# Substitutions in a minibinder against a Coemansia thioredoxin domain-containing protein

An exposed helical isoleucine, ringed by binder side chains, marks the binding site on the target, a thioredoxin domain-containing protein from Coemansia. The binder is a helical miniprotein of 90 residues. All structures and binding outcomes here come from computation, not measurement.

Target sequence: MPVTQISDLDELRTAIRSNDRVIVNFGAGCCKNCQIMEPIYDKLSNEYSNIVFISVPIDNDEAVVKKYKIEVIPTFKFFEHSVEAGEVTGAIVCALMKGVKMLTAV

Starting binder: GNSQEEEEEEFKREARRFIRENAADFRQFIRELSQQQALQQQQQQSQQSEEEMIAENIKALMELFKDMSPEELRRFLRHFMEFMKKKQQQ

Predicted complex (target, then binder):
Amino acid sequence: MPVTQISDLDELRTAIRSNDRVIVNFGAGCCKNCQIMEPIYDKLSNEYSNIVFISVPIDNDEAVVKKYKIEVIPTFKFFEHSVEAGEVTGAIVCALMKGVKMLTAV
Amino acid sequence: GNSQEEEEEEFKREARRFIRENAADFRQFIRELSQQQALQQQQQQSQQSEEEMIAENIKALMELFKDMSPEELRRFLRHFMEFMKKKQQQ
Repeated sequence: MPVTQISDLDELRTAIRSNDRVIVNFGAGCCKNCQIMEPIYDKLSNEYSNIVFISVPIDNDEAVVKKYKIEVIPTFKFFEHSVEAGEVTGAIVCALMKGVKMLTAV
Repeated sequence: GNSQEEEEEEFKREARRFIRENAADFRQFIRELSQQQALQQQQQQSQQSEEEMIAENIKALMELFKDMSPEELRRFLRHFMEFMKKKQQQ
């Protein structure tokens, strides 16, 4: 599935609630590490069609940052049945891949 | 198999060779990608643990490259080439 872009907090919360398995990439368009991770994230989204991959730009979005306590970008949060199941802080490919694989194993 | 499929496989082989020929720079590129947070927050992990994490990152990425489309791989490699270019312009 293509990555879903969401910039509104209420829309994000609805997406997490409405889908069994969700990954959210919190980042920014001007963030170099985020840009480097984009093709990797796109590849994973196409490989794991049973997971909804979301990207959320947090530039100037204090509500999202406060709600999800984002201190470093990129940050990837994993949700299963609306409950946070894991997190990868920073551009750590091996951790992201492990988290994706664990999410599909359930 | 057609010429497009053969060209895609050749591109992937060339990409792997390029990374191998520039392995020290690629390792530094991945180190900086994964380490930026630690420099800002004072790492308490040993230097050996950092090197193991970098090696795991590289291994994971090389596995992912096997199944990436040429477009995805080209987008990633562009960032690595820009990193090397900036490093030469210090």

Each round substitutes binder residues in the working design, the best so far. Only substitutions predicted to improve binding are carried forward.

## 1. Phe76Tyr

Phe76, in helix 4, rests against target Ile36 and Ile40. Once tyrosine is in the sequence, predicted affinity is lower. No reliable pose emerges; the added hydroxyl may suit this nonpolar patch poorly.

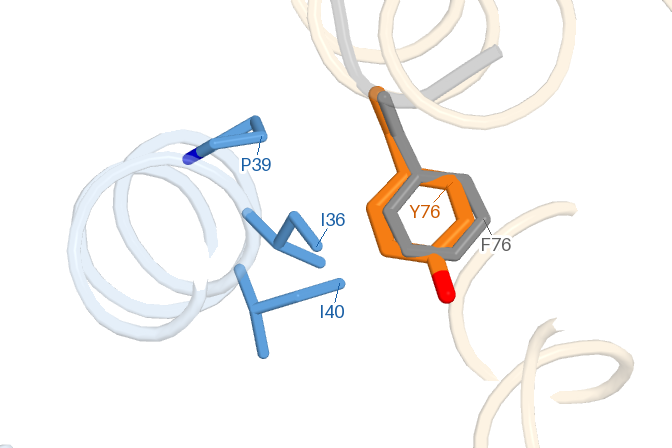
Phe76Tyr, with the old side chain gray, the new one orange, and target Ile36, Pro39 and Ile40 blue. These views use one predicted model apiece and draw its polar contacts as dashes; a bond that most other predictions lack is treated as absent in the text.

## 2. Leu61Arg

Leu61, in helix 3, contacts target Ile40 and Val93. Swapping in arginine is expected to leave a much weaker binder. Its placement becomes uncertain, plausibly because burying a charge among aliphatic groups is costly.

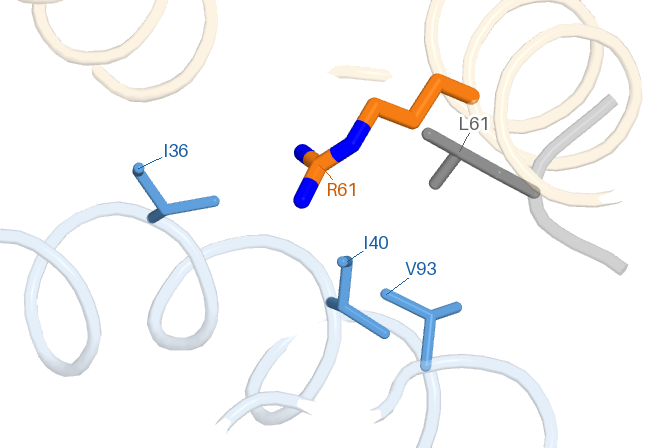
Leu61Arg beside target Ile36, Ile40 and Val93.

## 3. Arg75Gln

Arg75, in helix 4, forms salt bridges with target Glu38 and Asp42 and lies against Pro39. With glutamine, modelled binding moves downward. The amide touches target Pro39 and hydrogen-bonds to Glu38, but neutrality probably suits this acidic patch less well.

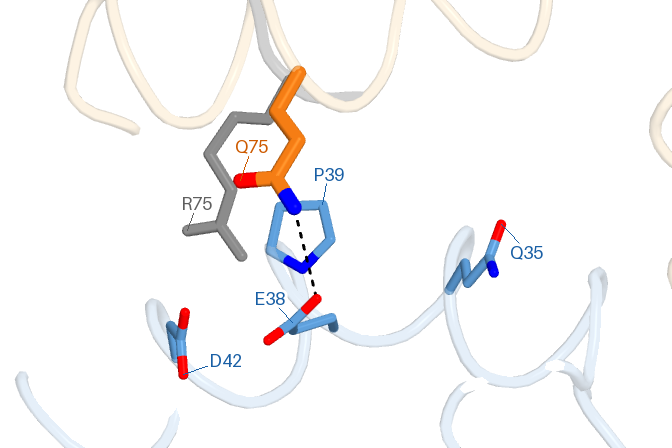
Arg75Gln beside target Glu38, Pro39 and Asp42.

## 4. Phe29Ala

Phe29, in helix 1, covers target Ile36. Following truncation to alanine, predicted affinity decreases sharply. No dependable pose results, suggesting that a methyl group cannot replace the ring's hydrophobic surface.

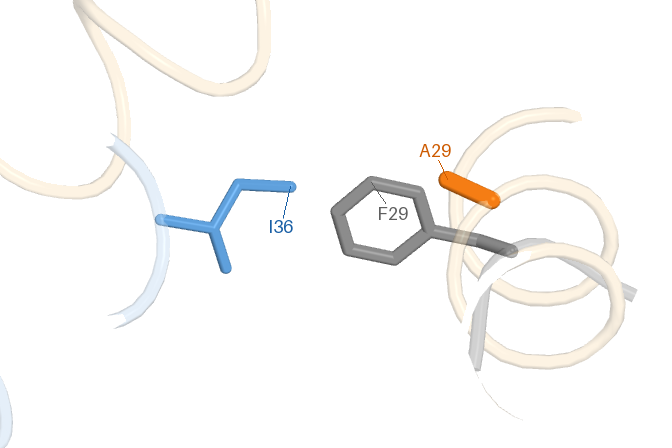
Phe29Ala beside target Ile36.

## 5. Gln40Asp

Gln40, in helix 2, makes no lasting target contact. Taking on aspartate improves computed binding, and Gln40Asp enters the working design. Aspartate also lacks a steady partner, so contacts do not explain the gain.

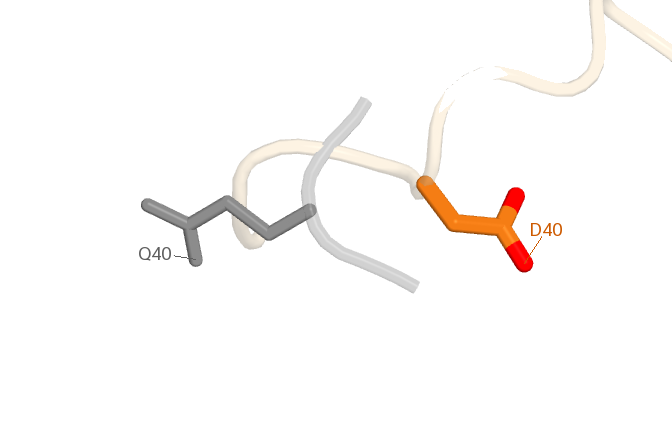
Gln40Asp, with the old binder overlaid on the new pose and no target residue nearby.

## 6. Asn57Trp and Leu61Phe

In helix 3, Asn57 touches target Cys94 and hydrogen-bonds to its backbone, while Leu61 meets target Ile40 and Val93. For this aromatic pair, the predicted direction of binding is steeply downward.

Tryptophan contacts target Ile40, Ile92 and Val93 and bonds to the Ala91 backbone instead. Phenylalanine only grazes leucine's former partners, and binder Glu56 loses a salt bridge to target Lys98. Crowding is plausible, although neither substitution is isolated.

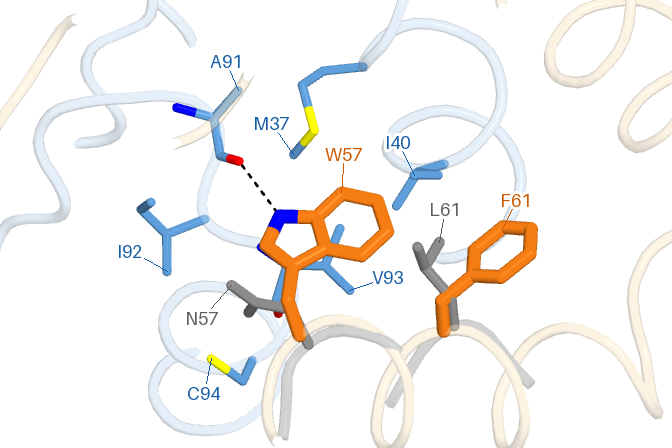
Asn57Trp and Leu61Phe beside target Ile40, Ala91, Ile92, Val93 and Cys94.

## 7. Gln36Asp

In the working design, loop residue Gln36 hydrogen-bonds to target Thr89. Once aspartate is present, predicted affinity is higher, and the substitution is kept. The bond shifts to target Asn33, whose amide may favor a charged acceptor.

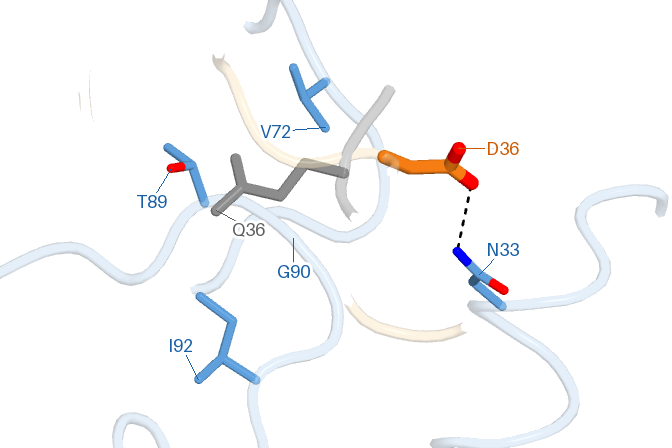
Gln36Asp beside target Asn33 and Thr89.

## 8. Asp67Gln and Phe76Tyr

Asp67, in helix 3, sits near the like-charged target Glu47; Phe76 contacts target Ile36 and Ile40. Swapping in both substitutions leaves a far weaker predicted binder.

Glutamine makes a backbone hydrogen bond with target Lys43, and tyrosine adds target Pro39 to its contacts, but binder Leu33 loses target Ala91. Given round 1, tyrosine probably contributes to the decline.

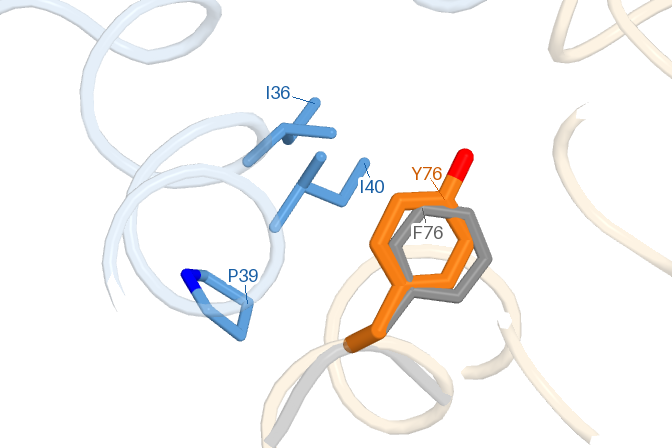
Phe76Tyr beside target Ile36, Pro39 and Ile40.

## 9. Leu64Lys

Leu64, in helix 3, nestles among target Ile40, Lys43 and Met97. With lysine, modelled binding moves far downward. The pose is unresolved; a positive charge likely fits badly between hydrophobic residues and another lysine.

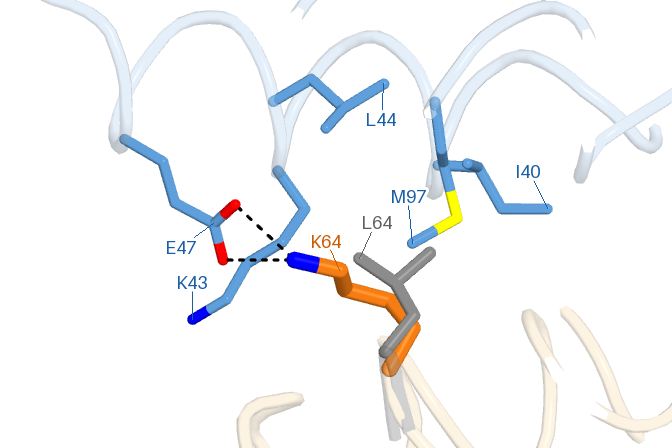
Leu64Lys beside target Ile40, Lys43 and Met97.

## 10. Gln41Asn and Leu61Trp

Gln41, in helix 2, has no stable target partner, whereas Leu61 touches target Ile40 and Val93. Following both substitutions, computed affinity decreases greatly.

Asparagine stays unengaged. Tryptophan additionally reaches target Ile36, but binder Leu33 loses target Asn33, and binder Met68 loses target Pro39 and Lys43. The bulky indole may wedge the surfaces apart.

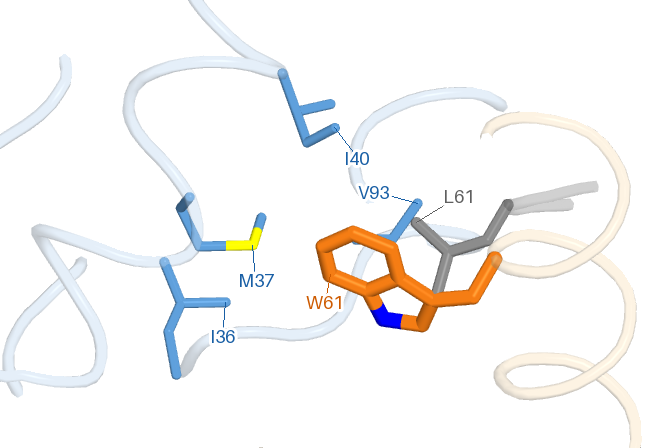
Leu61Trp beside target Ile36, Ile40 and Val93.

## 11. Gln37His and Asp67Thr

Loop residue Gln37 lies against target Gly90 and Ile92, and Asp67 remains near target Glu47. Taking on both substitutions brings a predicted improvement, and both join the working design.

Histidine holds no steady contact, while threonine makes backbone and side-chain hydrogen bonds with target Lys43. These bonds and relief of charge repulsion could explain the gain, but the two substitutions' contributions cannot be separated.

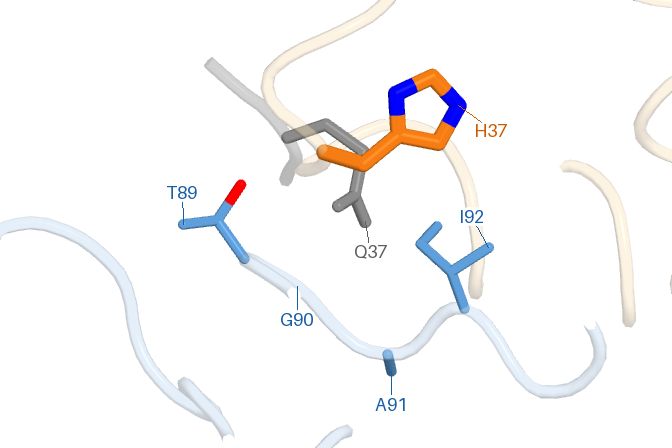
Gln37His beside target Gly90 and Ile92.

## 12. Gln28Glu

Gln28, in helix 1, has no persistent target contact. For glutamate, predicted binding shows no clear shift. It too is unengaged, which may explain the tolerance, although binder Leu64 loses contact with target Lys43.

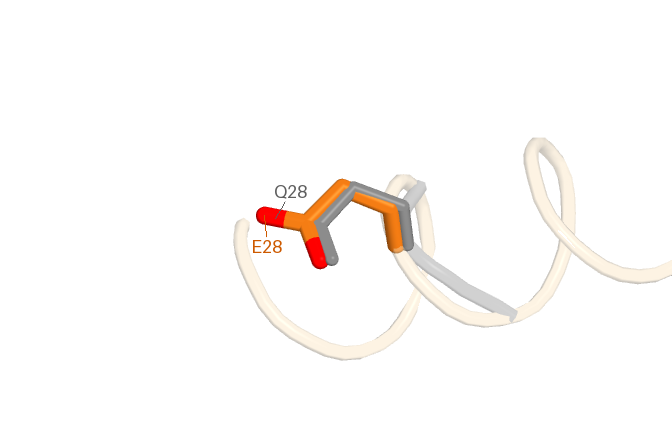
Gln28Glu, with no target residue nearby.

## 13. Gln41Glu

Gln41 still lacks a regular target partner. Once glutamate replaces it, expected affinity is essentially unchanged. The new charge finds no partner either, consistent with a position outside the interface.

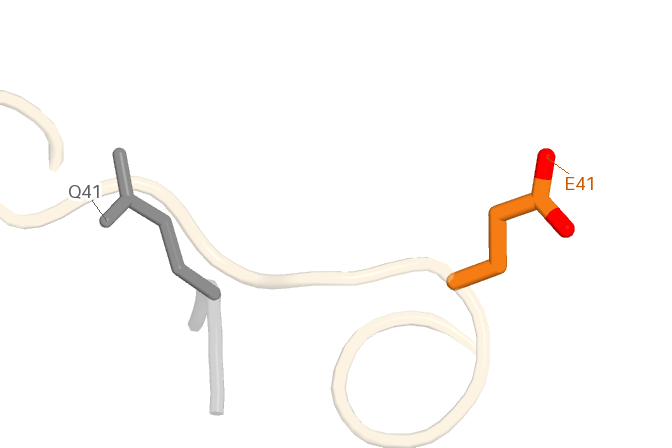
Gln41Glu, with the old binder overlaid on the new pose and no target residue in range.

## 14. Ser34Gln and Thr67Tyr

Ser34, in helix 1, brushes target Ile92, and Thr67 hydrogen-bonds to target Lys43. Swapping in the pair is predicted to leave a much weaker binder.

Glutamine only skims target Ala91 and Ile92. Tyrosine keeps just the backbone bond, and binder Glu72 loses its hydrogen bond to target Asn46. Disruption of this polar edge may be responsible, though neither substitution is tested alone.

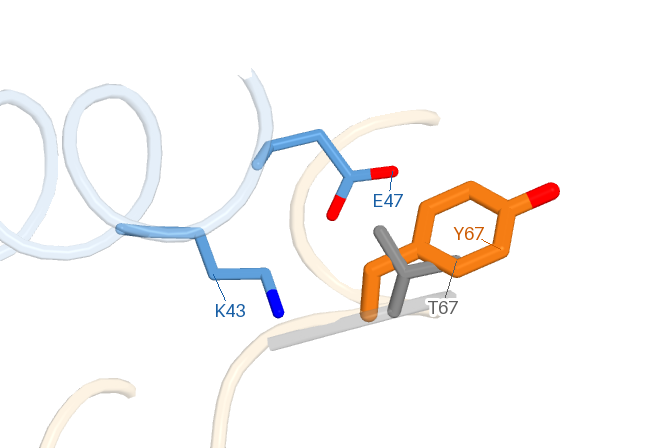
Thr67Tyr beside target Lys43 and Glu47.

## 15. Ser34Val and Glu72Gln

Ser34 lightly touches target Ile92; Glu72, in helix 4, leans on target Lys43 and hydrogen-bonds to Asn46. After both substitutions, modelled binding moves neither up nor down appreciably.

Valine settles against target Ile92, while glutamine retains only target Lys43. That lysine loses its contact with binder Leu64 and its backbone bond with binder Thr67. Gains and losses may cancel, or each may be minor.

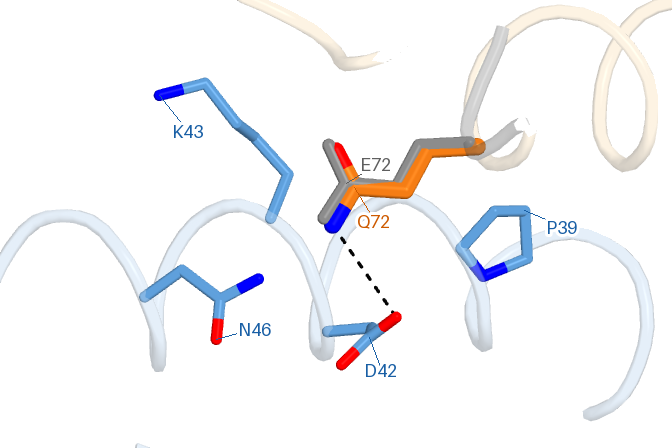
Glu72Gln beside target Lys43 and Asn46.

## 16. Gln41Glu and Glu72Gln

Gln41 is unengaged, and Glu72 contacts target Lys43 and Asn46. Following the two substitutions, predicted affinity is roughly maintained. The bond to target Asn46 disappears, as does binder Leu64's contact with target Lys43, suggesting that neither is essential.

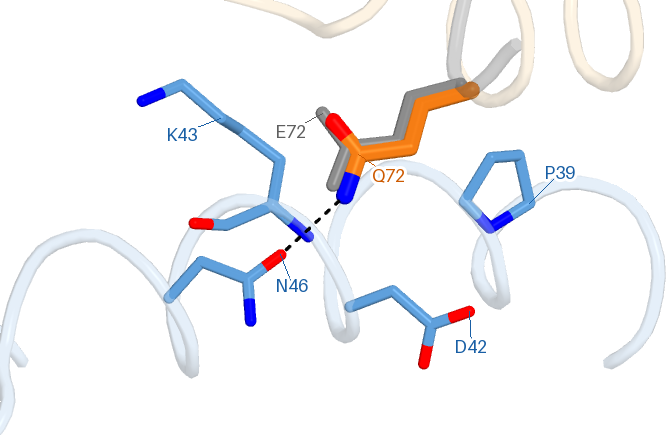
Glu72Gln near target Pro39, Asp42, Lys43 and Asn46.

## 17. Arg75Lys

Arg75 pairs with target Glu38 and Asp42 and touches Pro39. Taking on lysine produces little change in computed binding. Lysine keeps only the contact with target Pro39. Since glutamine fares worse in round 3, positive charge near the acidic patch may matter more than specific salt bridges.

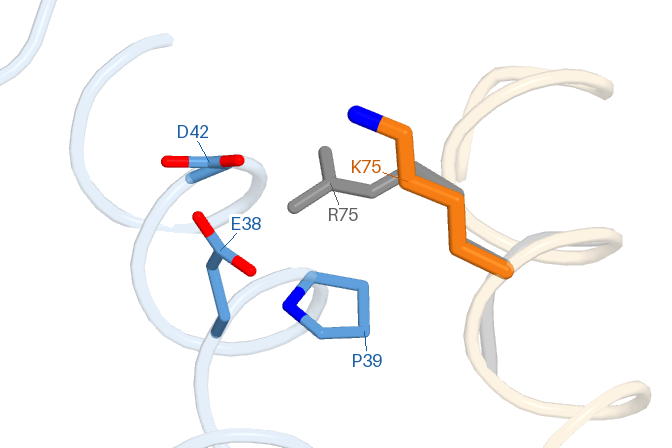
Arg75Lys beside target Glu38, Pro39 and Asp42.

## 18. Glu10Arg and Glu72Gln

Glu10, in helix 1, makes no sustained target contact, while Glu72 meets target Lys43 and Asn46. For this pair, predicted binding stays about level. Arginine gains no partner, and glutamine keeps only target Lys43, again suggesting that the hydrogen bond is dispensable.

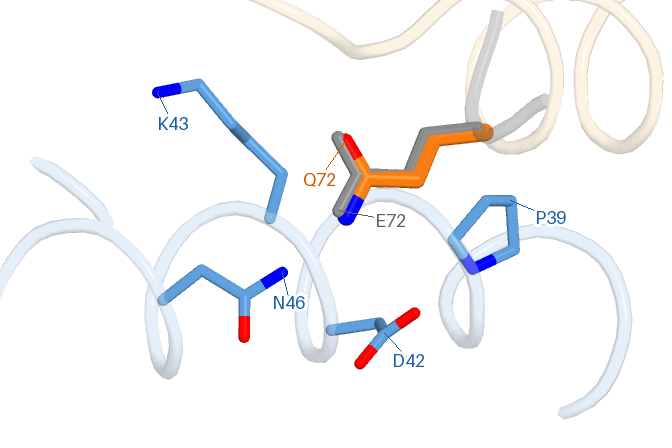
Glu72Gln with target Asp42, Lys43 and Asn46.

## The final design

The best design is that of round 11, carrying Gln36Asp, Gln37His, Gln40Asp and Asp67Thr. It is predicted to bind far better than the starting binder, with a confidently modelled interface.

Final binder: GNSQEEEEEEFKREARRFIRENAADFRQFIRELSQDHALDQQQQQSQQSEEEMIAENIKALMELFKTMSPEELRRFLRHFMEFMKKKQQQ

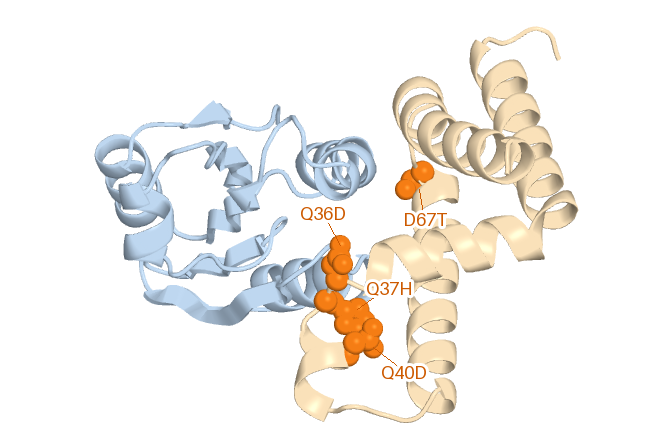
The final complex, with the target pale blue, the binder pale orange and side chains that differ from the start as orange spheres.

## What this target wants

The predictions favor a hydrophobic center: binder Phe29, Leu33 and Phe76 around target Ile36, binder Leu61 against target Ile40 and Val93, and binder Leu64 against target Met97. They argue against truncating binder position 29, adding a hydroxyl at 76, or placing positive charge at 61 or 64. Aromatics at 57, 61 and 67 also fare badly, though only paired substitutions test them.

At the rim, the predictions favor complementary polar groups: arginine or lysine at binder position 75 near target Glu38 and Asp42, and aspartate at binder position 36 for target Asn33. The best model also has binder Asn57 bonding to the backbone of target Val93 and Cys94, and a small, neutral binder Thr67 bonding to target Lys43. Binder Asp40 is favored for reasons the contacts do not reveal, while binder positions 10, 28, 41 and 72 tolerate changes in charge without predicted gain.